# Substitutions in an antibody Fv against the toxin RelE

The target is the addiction module toxin RelE from Alphaproteobacteria. Every structure and outcome here comes from prediction, and no binding has been measured.

Target sequence: MRVIWAPAALRDIDLIYTYVMAFNPDAAVHLAERLLVTGESLGELPERGRPISGDRRELLIVWPYIIRYRIDGDEVRIMRVRHGRRMPLP

Starting design: VH: EVQLVQSGAEVKKPGSSVKVSCKASGYTFTSYHMHWVRQAPGQGLEWIGEIDPGNGKTNYNQKFKDRATLTVDKSTSTAYMELSSLRSEDTAVYYCARPGGQFNYLFGFAIWGQGTLVTVSS VL: DIQMTQSPSSVSASVGDRVTITCKASQGVSIFFAWYQQKPGKSPKLLIYAARNRASGVPSRFSDSGSGTDFTLTISSLQPEDFATYFCQQYFNQQYTFGGGTKVEIK

Predicted starting complex, target first:
């Protein structure tokens, strides 16, 4: 299947990279590359992530980050990359 | 308001060197790589190399590795490209360019300088 | 090195025409692919990045299609401001290679 990255998902990876870069430059590069490689793997293994609703799925292999995507015909559409754990706010 | 402003046109003799400057403004200079690209008259674009201004690390096109030197001055937010042992085929417009994001591989070259014409003639 | 073969070298077209420009990479470049527009005497302008994403302010008449090694820029309805030279670029694995360019001229 063809993998399509939404602009928001690419910006999410850039922001994650930028955040981690402040603490550990080598880890920042490795994390960004791992997220890209993992997202691209959905072209071969599109049902690898858990269904969440409708045609949407989430992949948690790069903990704590979640790759949110859709399967749409012959395409895998990666919509967002998010931190999987969020502290409840008061 | 993000801008890359390059030094003026230069005329050089064969065998000499040229140093082109690229002053950045409107963003955090050390957070984005700086790339250099040239274009000979009537020709296509050719990538010369890149530099990470945060640590000075460079990556060169193998064609230019022996003659090109990329540097930065963090205090003035200025990148420099020096090309030595100039030949007539080095006559070109030289551009600096910045990617669209801090992770170098995602966004292509979103911001370009105005270009610097370098003419090499005897 | 990854070679980029761009074709055609020039196109003569009229306002309203559909124009297609192709690039072939000598090996797969994943999503690390871009298109640029350049007008005479001006710097290149990014049109499309990460294979299919239009840069900010780029009209929807510009699109990319293709996969793996073969990429196609389409201008669905040519406008007067679209007469320019177009370049493809791969930026896979810290290598940066441009195609030879395609000049789109008024017929």
């Amino acid at each position: 299947m063809r993998v399509i990255w939404a602009p928001a998902a690419l910006r999410d990876i850039d922001l994650i990279y930028t955040y981690v870069m402040a603490f550990n430059p080598d880890a920042a590069v490795h994390l960004a590359e791992r997220l890209l490689v993992t997202g691209e793997s959905l072209g071969e293994l599109p049902e690898r992530g858990r269904p969440i609703s409708g045609d949407r799925r989430e992949l948690l292999i790069v903990w704590p980050y979640i790759i949110r995507y859709r399967i749409d015909g012959d395409e895998v559409r990666i919509m967002r990359v998010r931190h999987g754990r969020r502290m409840p706010l008061p | 308001e993000v801008q890359l402003v390059q030094s003026g046109a230069e005329v050089k003799k064969p065998g000499s060197s040229v140093k082109v400057s690229c002053k950045a403004s409107g963003y955090t200079f050390t957070s984005y790589h700086m790339h250099w690209v040239r274009q000979a008259p009537g020709q296509g674009l050719e990538w010369i190399g890149e530099i990470d201004p945060g640590n000075g690390k460079t990556n060169y096109n193998q064609k230019f590795k022996d003659r090109a030197t990329l540097t930065v001055d963090k205090s003035t937010s200025t990148a420099y490209m020096e090309l030595s042992s100039l030949r007539s085929e080095d006559t070109a417009v030289y551009y600096c360019a910045r990617p669209g994001g801090q992770f170098n591989y995602l966004f292509g070259f979103a911001i370009w300088g105005q270009g610097t014409l370098v003419t090499v003639s005897s | 090195d990854i070679q980029m073969t761009q074709s055609p070298s020039s196109v003569s077209a009229s306002v309203g025409d559909r124009v297609t420009i192709t690039c072939k990479a000598s090996q797969g470049v994943s999503i690390f692919f871009a298109w640029y527009q350049q007008k005479p005497g001006k710097s290149p302008k990014l049109l499309i990045y990460a294979a299919r994403n239009r840069a900010s302010g780029v009209p929807s008449r510009f699109s990319d299609s293709g996969s793996g090694t073969d990429f196609t820029l389409t201008i669905s309805s040519l406008q007067p401001e679209d007469f320019a030279t177009y370049f493809c670029q791969q930026y896979f694995n810290q290598q940066y290679t441009f195609g030879g360019g395609t000049k789109v001229e008024i017929k």

Binder residues carry H: (heavy chain) or L: (light chain), and target residues have no prefix. Numbering is sequential along each chain.

In the starting design, CDR-H3 lies against the target's helices. H:Gln102 and H:Phe103 make backbone hydrogen bonds to Asp14, while H:Phe103, H:Leu106 and H:Phe107 cover a surface including Leu10, Ile13, Tyr17 and Leu36. On the light chain, L:Ser30 hydrogen-bonds to Glu40, L:Ile31 rests on Trp5 and L:Tyr49 meets Leu10. L:Arg52 and L:Asn53 face the target's N-terminal strand.

Each step is compared with the reference, the best design so far.

## 1. L:Arg52His

Consider L:Arg52His, which is predicted to improve binding greatly. The CDR-L2 arginine lies against the target's Arg2 and Ile4, bringing two positive charges together. Histidine keeps both contacts and, in this model, hydrogen-bonds to Arg2. Since histidine is mostly neutral, relief of repulsion is the likely benefit. This variant becomes the reference.

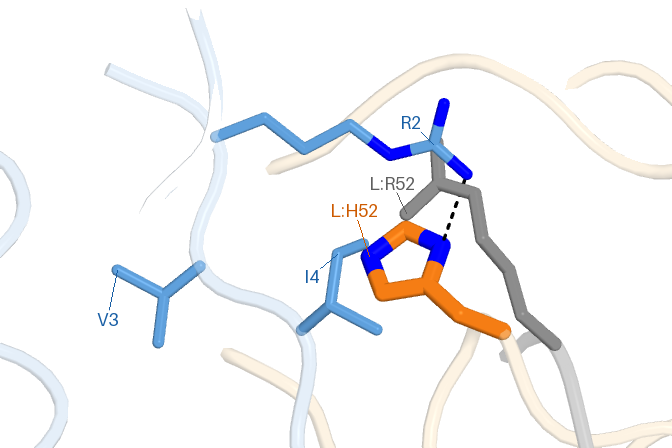
L:Arg52His, with the old side chain gray, the new one orange, and target residues Arg2, Val3 and Ile4 blue. In every panel, a dashed line is a polar contact in that particular model; the discussion ignores those that don't recur across predictions.

## 2. H:Gln102Pro

For the H:Gln102Pro variant, we'd expect weaker binding than the reference's. Glutamine hydrogen-bonds to Thr18 and, through its backbone, to Asp14. Proline touches Asp14 and Tyr17 but makes neither bond, and H:Gly100 loses its bond to Arg11. Proline's missing amide hydrogen and rigid ring probably suit this loop poorly. Glutamine stays.

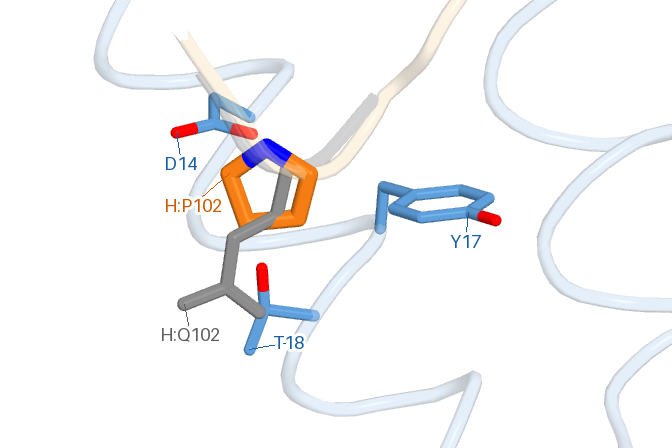
H:Gln102Pro beside target residues Asp14, Tyr17 and Thr18.

## 3. L:Tyr49Val + L:Asn53Tyr

L:Tyr49Val + L:Asn53Tyr renders the binder far less potent in the prediction. In the reference, framework L:Tyr49 covers Leu10, while L:Asn53 bonds to the Trp5 backbone and touches Pro7. The variant cannot be placed reliably, so its contacts are unknown and neither substitution can be singled out. Both are dropped.

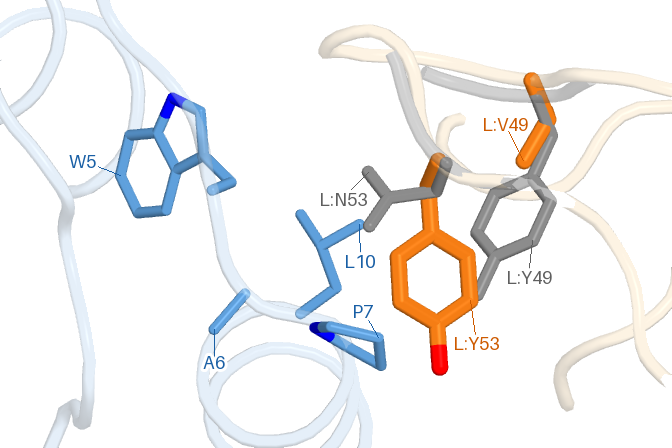
L:Tyr49Val + L:Asn53Tyr laid onto the earlier design's pose, with target residues Trp5, Ala6, Pro7 and Leu10.

## 4. H:Asp52Tyr

Consider H:Asp52Tyr, which tends to leave predicted binding alone. The CDR-H2 aspartate has no lasting contact with the target. Tyrosine reaches Met21, and H:Leu106 gains contact with Asp14, but the added packing brings no clear advantage. The reference is unchanged.

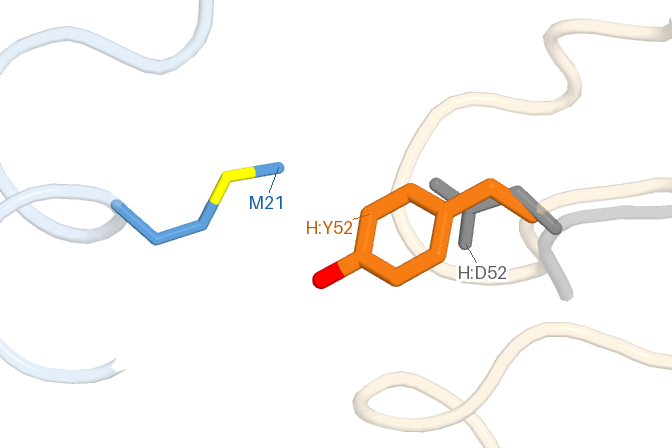
H:Asp52Tyr with target residue Met21.

## 5. H:Gln102Arg + L:Gln95Lys

For H:Gln102Arg + L:Gln95Lys, we'd expect binding on par with the reference's. Arginine gives up the Thr18 hydrogen bond but lies along Tyr17 and Thr18 and, unlike proline, preserves the backbone bond to Asp14. This suggests that the backbone bond matters more. In CDR-L3, neither L:Gln95 nor its replacement engages the target steadily. The pair is not kept.

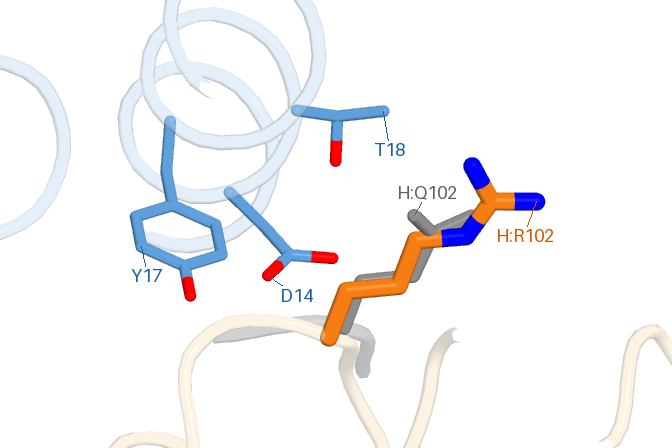
H:Gln102Arg with target residues Asp14, Tyr17 and Thr18.

## 6. L:Phe32Tyr + L:Gln94Gly

L:Phe32Tyr + L:Gln94Gly is predicted to render the binder more potent. The CDR-L1 phenylalanine packs against Leu36, whereas tyrosine only grazes it, and L:94 in CDR-L3 has no stable target contact before or after. These contacts do not explain the gain, and neither substitution can take sole credit. Both enter the reference.

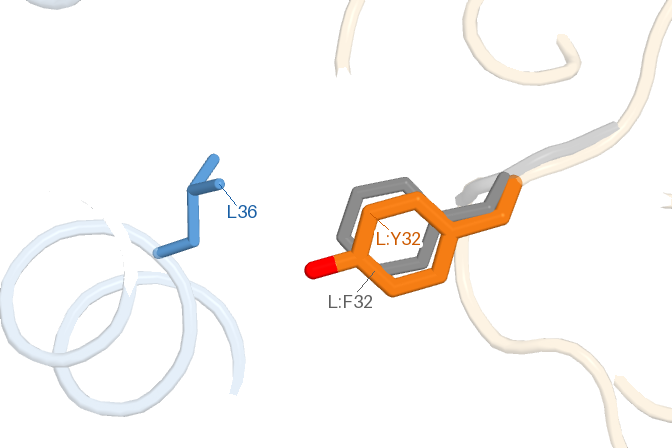
L:Phe32Tyr with target residue Leu36.

## 7. H:Gln102Ser + L:His52Tyr

Consider H:Gln102Ser + L:His52Tyr, which leaves modelled binding about the same. Serine loses Thr18 but retains Tyr17 and the backbone bond to Asp14. On the light chain, tyrosine keeps Ile4 and trades Arg2 for a hydrogen bond to the Trp5 backbone, while L:Tyr49 slips off Leu10. Both substitutions may be tolerated, or their effects may cancel. Neither is carried forward.

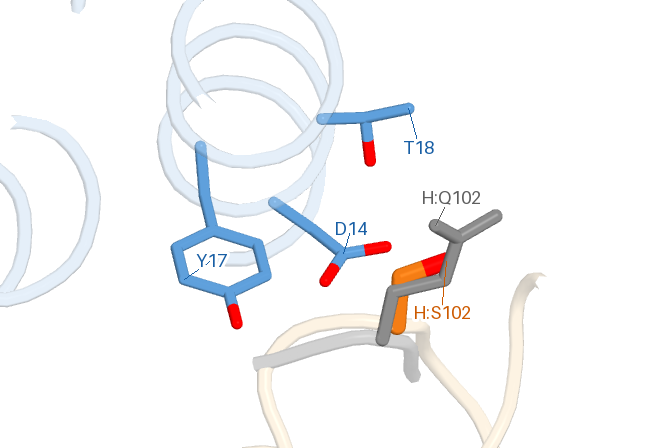
H:Gln102Ser near target residues Asp14, Tyr17 and Thr18.

## 8. H:Asp52Tyr

For H:Asp52Tyr on the current reference, we'd expect stronger binding. As in step 4, tyrosine reaches Met21 where aspartate makes no steady contact. The background now includes L:Tyr32 and L:Gly94, so the effect seems to depend on context, though the contacts do not show how. The substitution joins the reference.

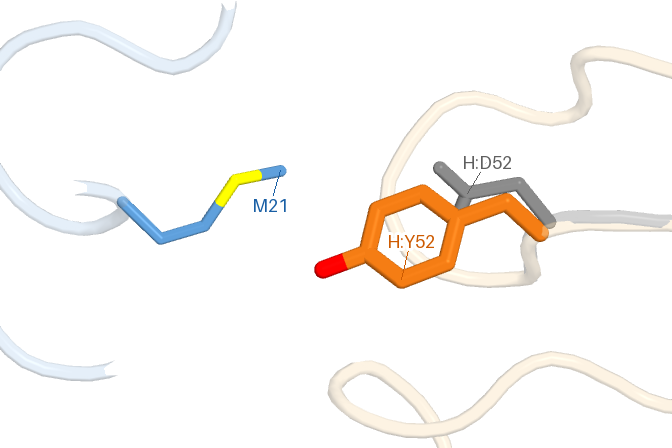
H:Asp52Tyr beside target residue Met21.

## 9. H:Gly101Arg

H:Gly101Arg renders the modelled binder less potent. Glycine only skims Arg11 and Asp14. Arginine presses on both and forms a salt bridge with Asp14, but puts its charge near Arg11, and the H:Gly100 backbone bond to Arg11 disappears. Repulsion and disturbance of the loop plausibly outweigh the salt bridge. Glycine is retained.

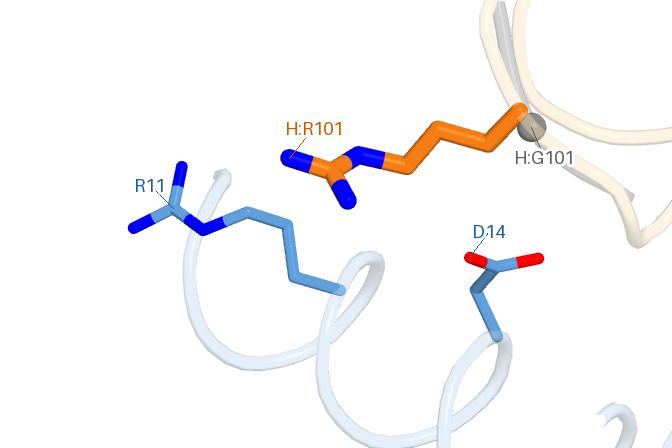
H:Gly101Arg with target residues Arg11 and Asp14.

## 10. L:Asn53Lys

Consider L:Asn53Lys, which is predicted to worsen binding sharply. Asparagine's short amide hydrogen-bonds to the Trp5 backbone while resting against Pro7. The lysine variant yields no trustworthy pose from which to read new contacts. Together with step 3, this suggests that larger side chains cannot reproduce that close fit against the strand. Asparagine stays.

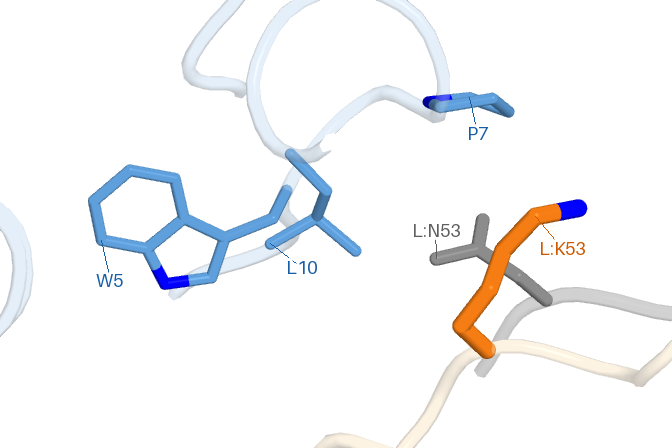
L:Asn53Lys with target residues Trp5, Pro7 and Leu10.

## 11. H:Phe103Trp

For the H:Phe103Trp variant, we'd expect binding to fall below the reference's. Phenylalanine sits among Tyr17, Val29, Ala32 and Leu36. Tryptophan keeps the Asp14 backbone bond and exchanges Val29 for Ile13 and Glu33. However, L:Ile31 leaves Trp5, and Glu40 loses the hydrogen bonds that both L:Ser30 and L:Tyr32 make in the current reference. The larger ring may shift how CDR-L1 sits. The reference stands.

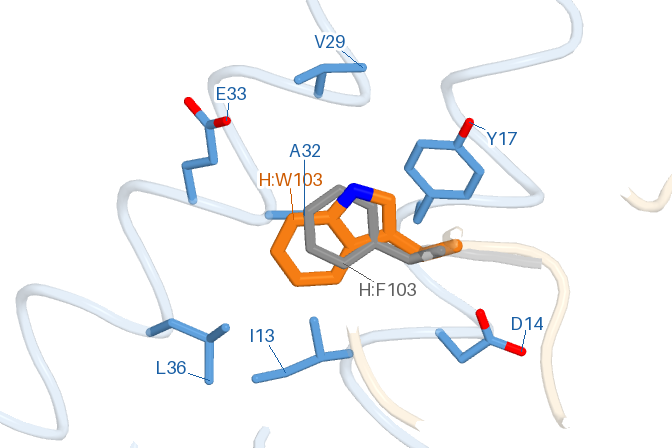
H:Phe103Trp among target residues Ile13, Asp14, Tyr17, Val29, Ala32, Glu33 and Leu36.

## 12. L:Ile31Leu

L:Ile31Leu renders the binder neither more nor less potent in the prediction. Leucine keeps isoleucine's contact with Trp5 and adds Leu36 and Glu40. Meanwhile L:Tyr32 loses its bond to Glu40, and framework L:Ser67 loses contact with Arg2. The gains and losses appear to balance, and isoleucine remains.

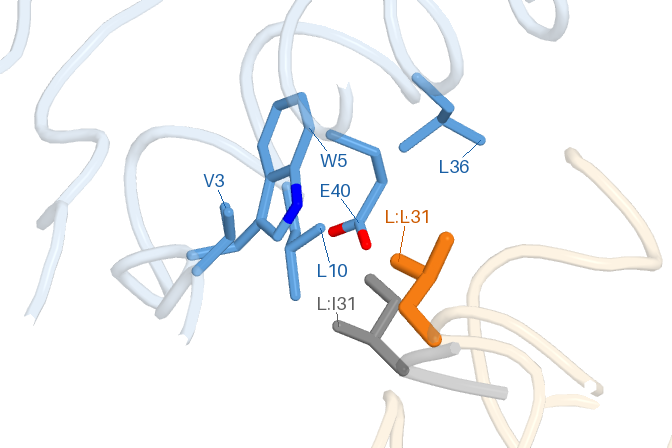
L:Ile31Leu with target residues Val3, Trp5, Leu10, Leu36 and Glu40.

## 13. H:Gly100Leu

Consider H:Gly100Leu, which tends to worsen computed binding. Glycine's backbone hydrogen bond to Arg11 is lost, and leucine finds no steady contact in return. H:Phe107 also leaves Arg11, and H:Phe103 leaves Val29. Glycine probably permits a loop shape that a bulky side chain disfavors, and it stays in the reference.

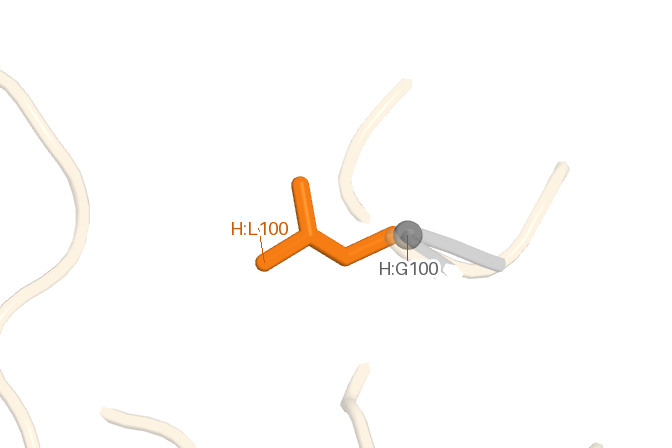
Close-up of the H:Gly100Leu substitution.

## 14. L:Ala50Tyr

For L:Ala50Tyr, we'd expect weaker binding than the reference's. The CDR-L2 alanine just brushes Leu10, whereas tyrosine contacts Trp5, Leu10 and Leu36. In exchange, L:Ile31 loses Trp5, L:Ser30 loses its Glu40 bond and H:Phe103 loses Val29. The ring seems to crowd an already occupied interface, so alanine is kept.

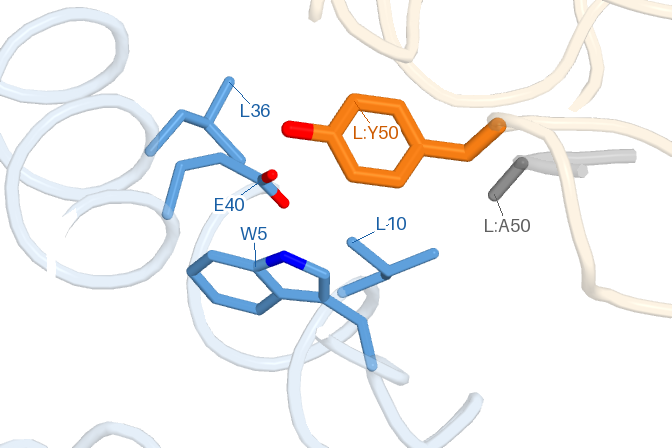
L:Ala50Tyr with target residues Trp5, Leu10, Leu36 and Glu40.

## 15. H:Phe107Asn + L:Ser30Asn

H:Phe107Asn + L:Ser30Asn is predicted to render the binder much less potent. Phenylalanine spans Leu10, Arg11 and Asp14, but its replacement scarcely reaches Asp14. L:Asn30 only grazes Val37 and Glu40, without serine's hydrogen bond. The bonds from H:Gly100 to Arg11 and L:Tyr32 to Glu40 also vanish. Lost aromatic packing and lost hydrogen bonds could both contribute, in unknown shares. The pair is dropped.

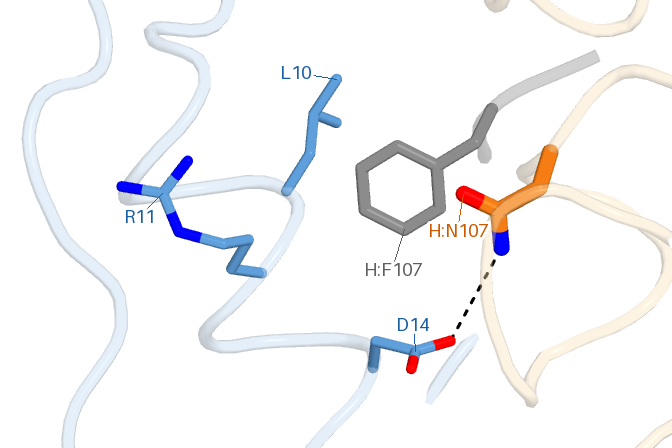
H:Phe107Asn with target residues Leu10, Arg11 and Asp14.

## 16. H:Leu106Asn

Consider H:Leu106Asn, which weakens predicted binding. Leucine fits against Leu10, Ile13, Asp14 and Leu36. Asparagine retains only Leu10, adding a hydrogen bond to its backbone. That bond apparently cannot repay the cost of putting a polar amide on a largely hydrophobic patch. Leucine stays.

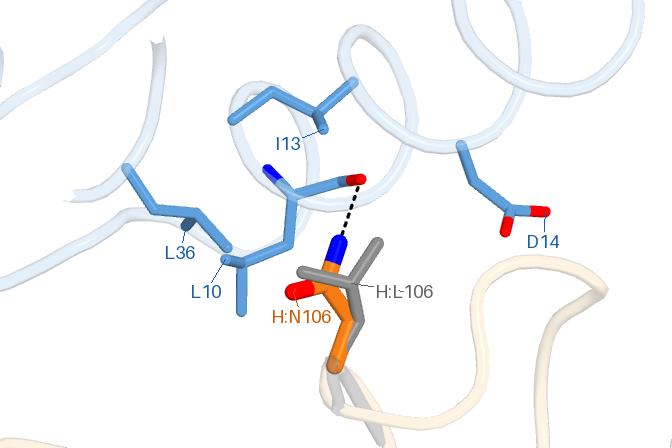
H:Leu106Asn with target residues Leu10, Ile13, Asp14 and Leu36.

## 17. H:Tyr52Ser

For the H:Tyr52Ser variant, we'd expect binding similar to the reference's. Serine gives up tyrosine's contact with Met21 and makes no steady replacement. That packing therefore looks dispensable, and the gain in step 8 may owe more to removing aspartate than to adding a ring. The reference keeps tyrosine.

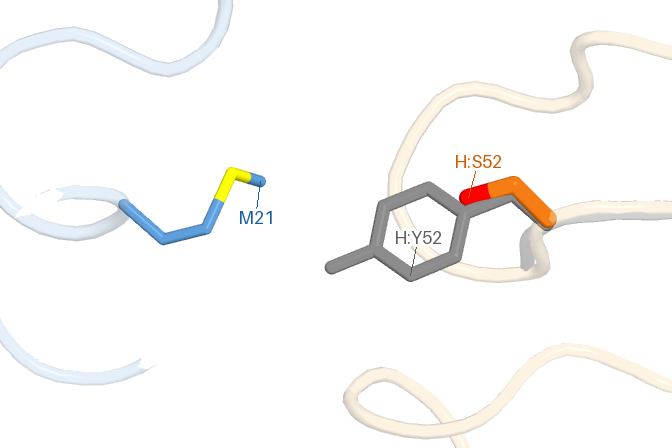
H:Tyr52Ser with target residue Met21.

## The final design

The highest-ranked design is the reference from step 8, carrying L:Arg52His + L:Phe32Tyr + L:Gln94Gly + H:Asp52Tyr. It is predicted to bind far better than the start, and its interface is modelled with confidence.

Final design: VH: EVQLVQSGAEVKKPGSSVKVSCKASGYTFTSYHMHWVRQAPGQGLEWIGEIYPGNGKTNYNQKFKDRATLTVDKSTSTAYMELSSLRSEDTAVYYCARPGGQFNYLFGFAIWGQGTLVTVSS VL: DIQMTQSPSSVSASVGDRVTITCKASQGVSIYFAWYQQKPGKSPKLLIYAAHNRASGVPSRFSDSGSGTDFTLTISSLQPEDFATYFCQQYFNGQYTFGGGTKVEIK

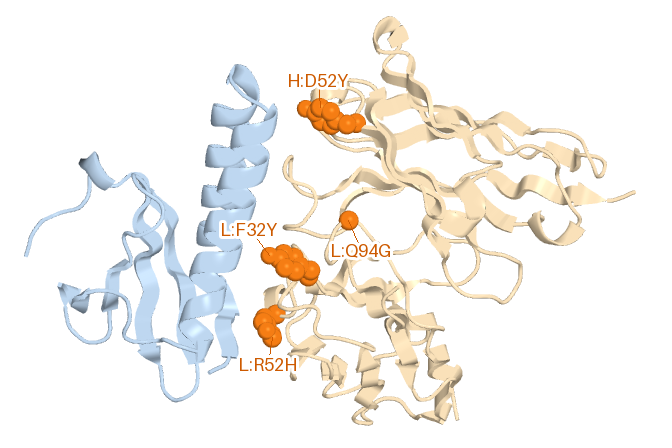
The whole final complex, with the target pale blue, the binder pale orange and side chains that differ from the start as orange spheres.

## What this target wants from a binder

The predictions favor a hydrophobic CDR-H3 against the target's helices: phenylalanine at H:103, leucine at H:106 and probably phenylalanine at H:107, which is changed only within a pair. Glycines at H:100 and H:101 appear to support the backbone bond to Arg11. H:102 seems tolerant as long as its backbone still bonds to Asp14.

At the target's strand, the predictions strongly favor asparagine at L:53 and a mostly neutral residue, such as histidine, at L:52 opposite Arg2. Nearby, they prefer a small L:50 and accept isoleucine or leucine at L:31. The best design offers Glu40 hydroxyl groups from L:Ser30 and L:Tyr32, the latter introduced together with L:Gly94, though none of these is tested alone. At H:52, tyrosine and serine fare similarly.

The models disfavor positive charge beside Arg2 or Arg11, proline at H:102 and a polar amide at H:106. They also disfavor extra bulk at H:103 or L:50, where new contacts come at the expense of existing ones.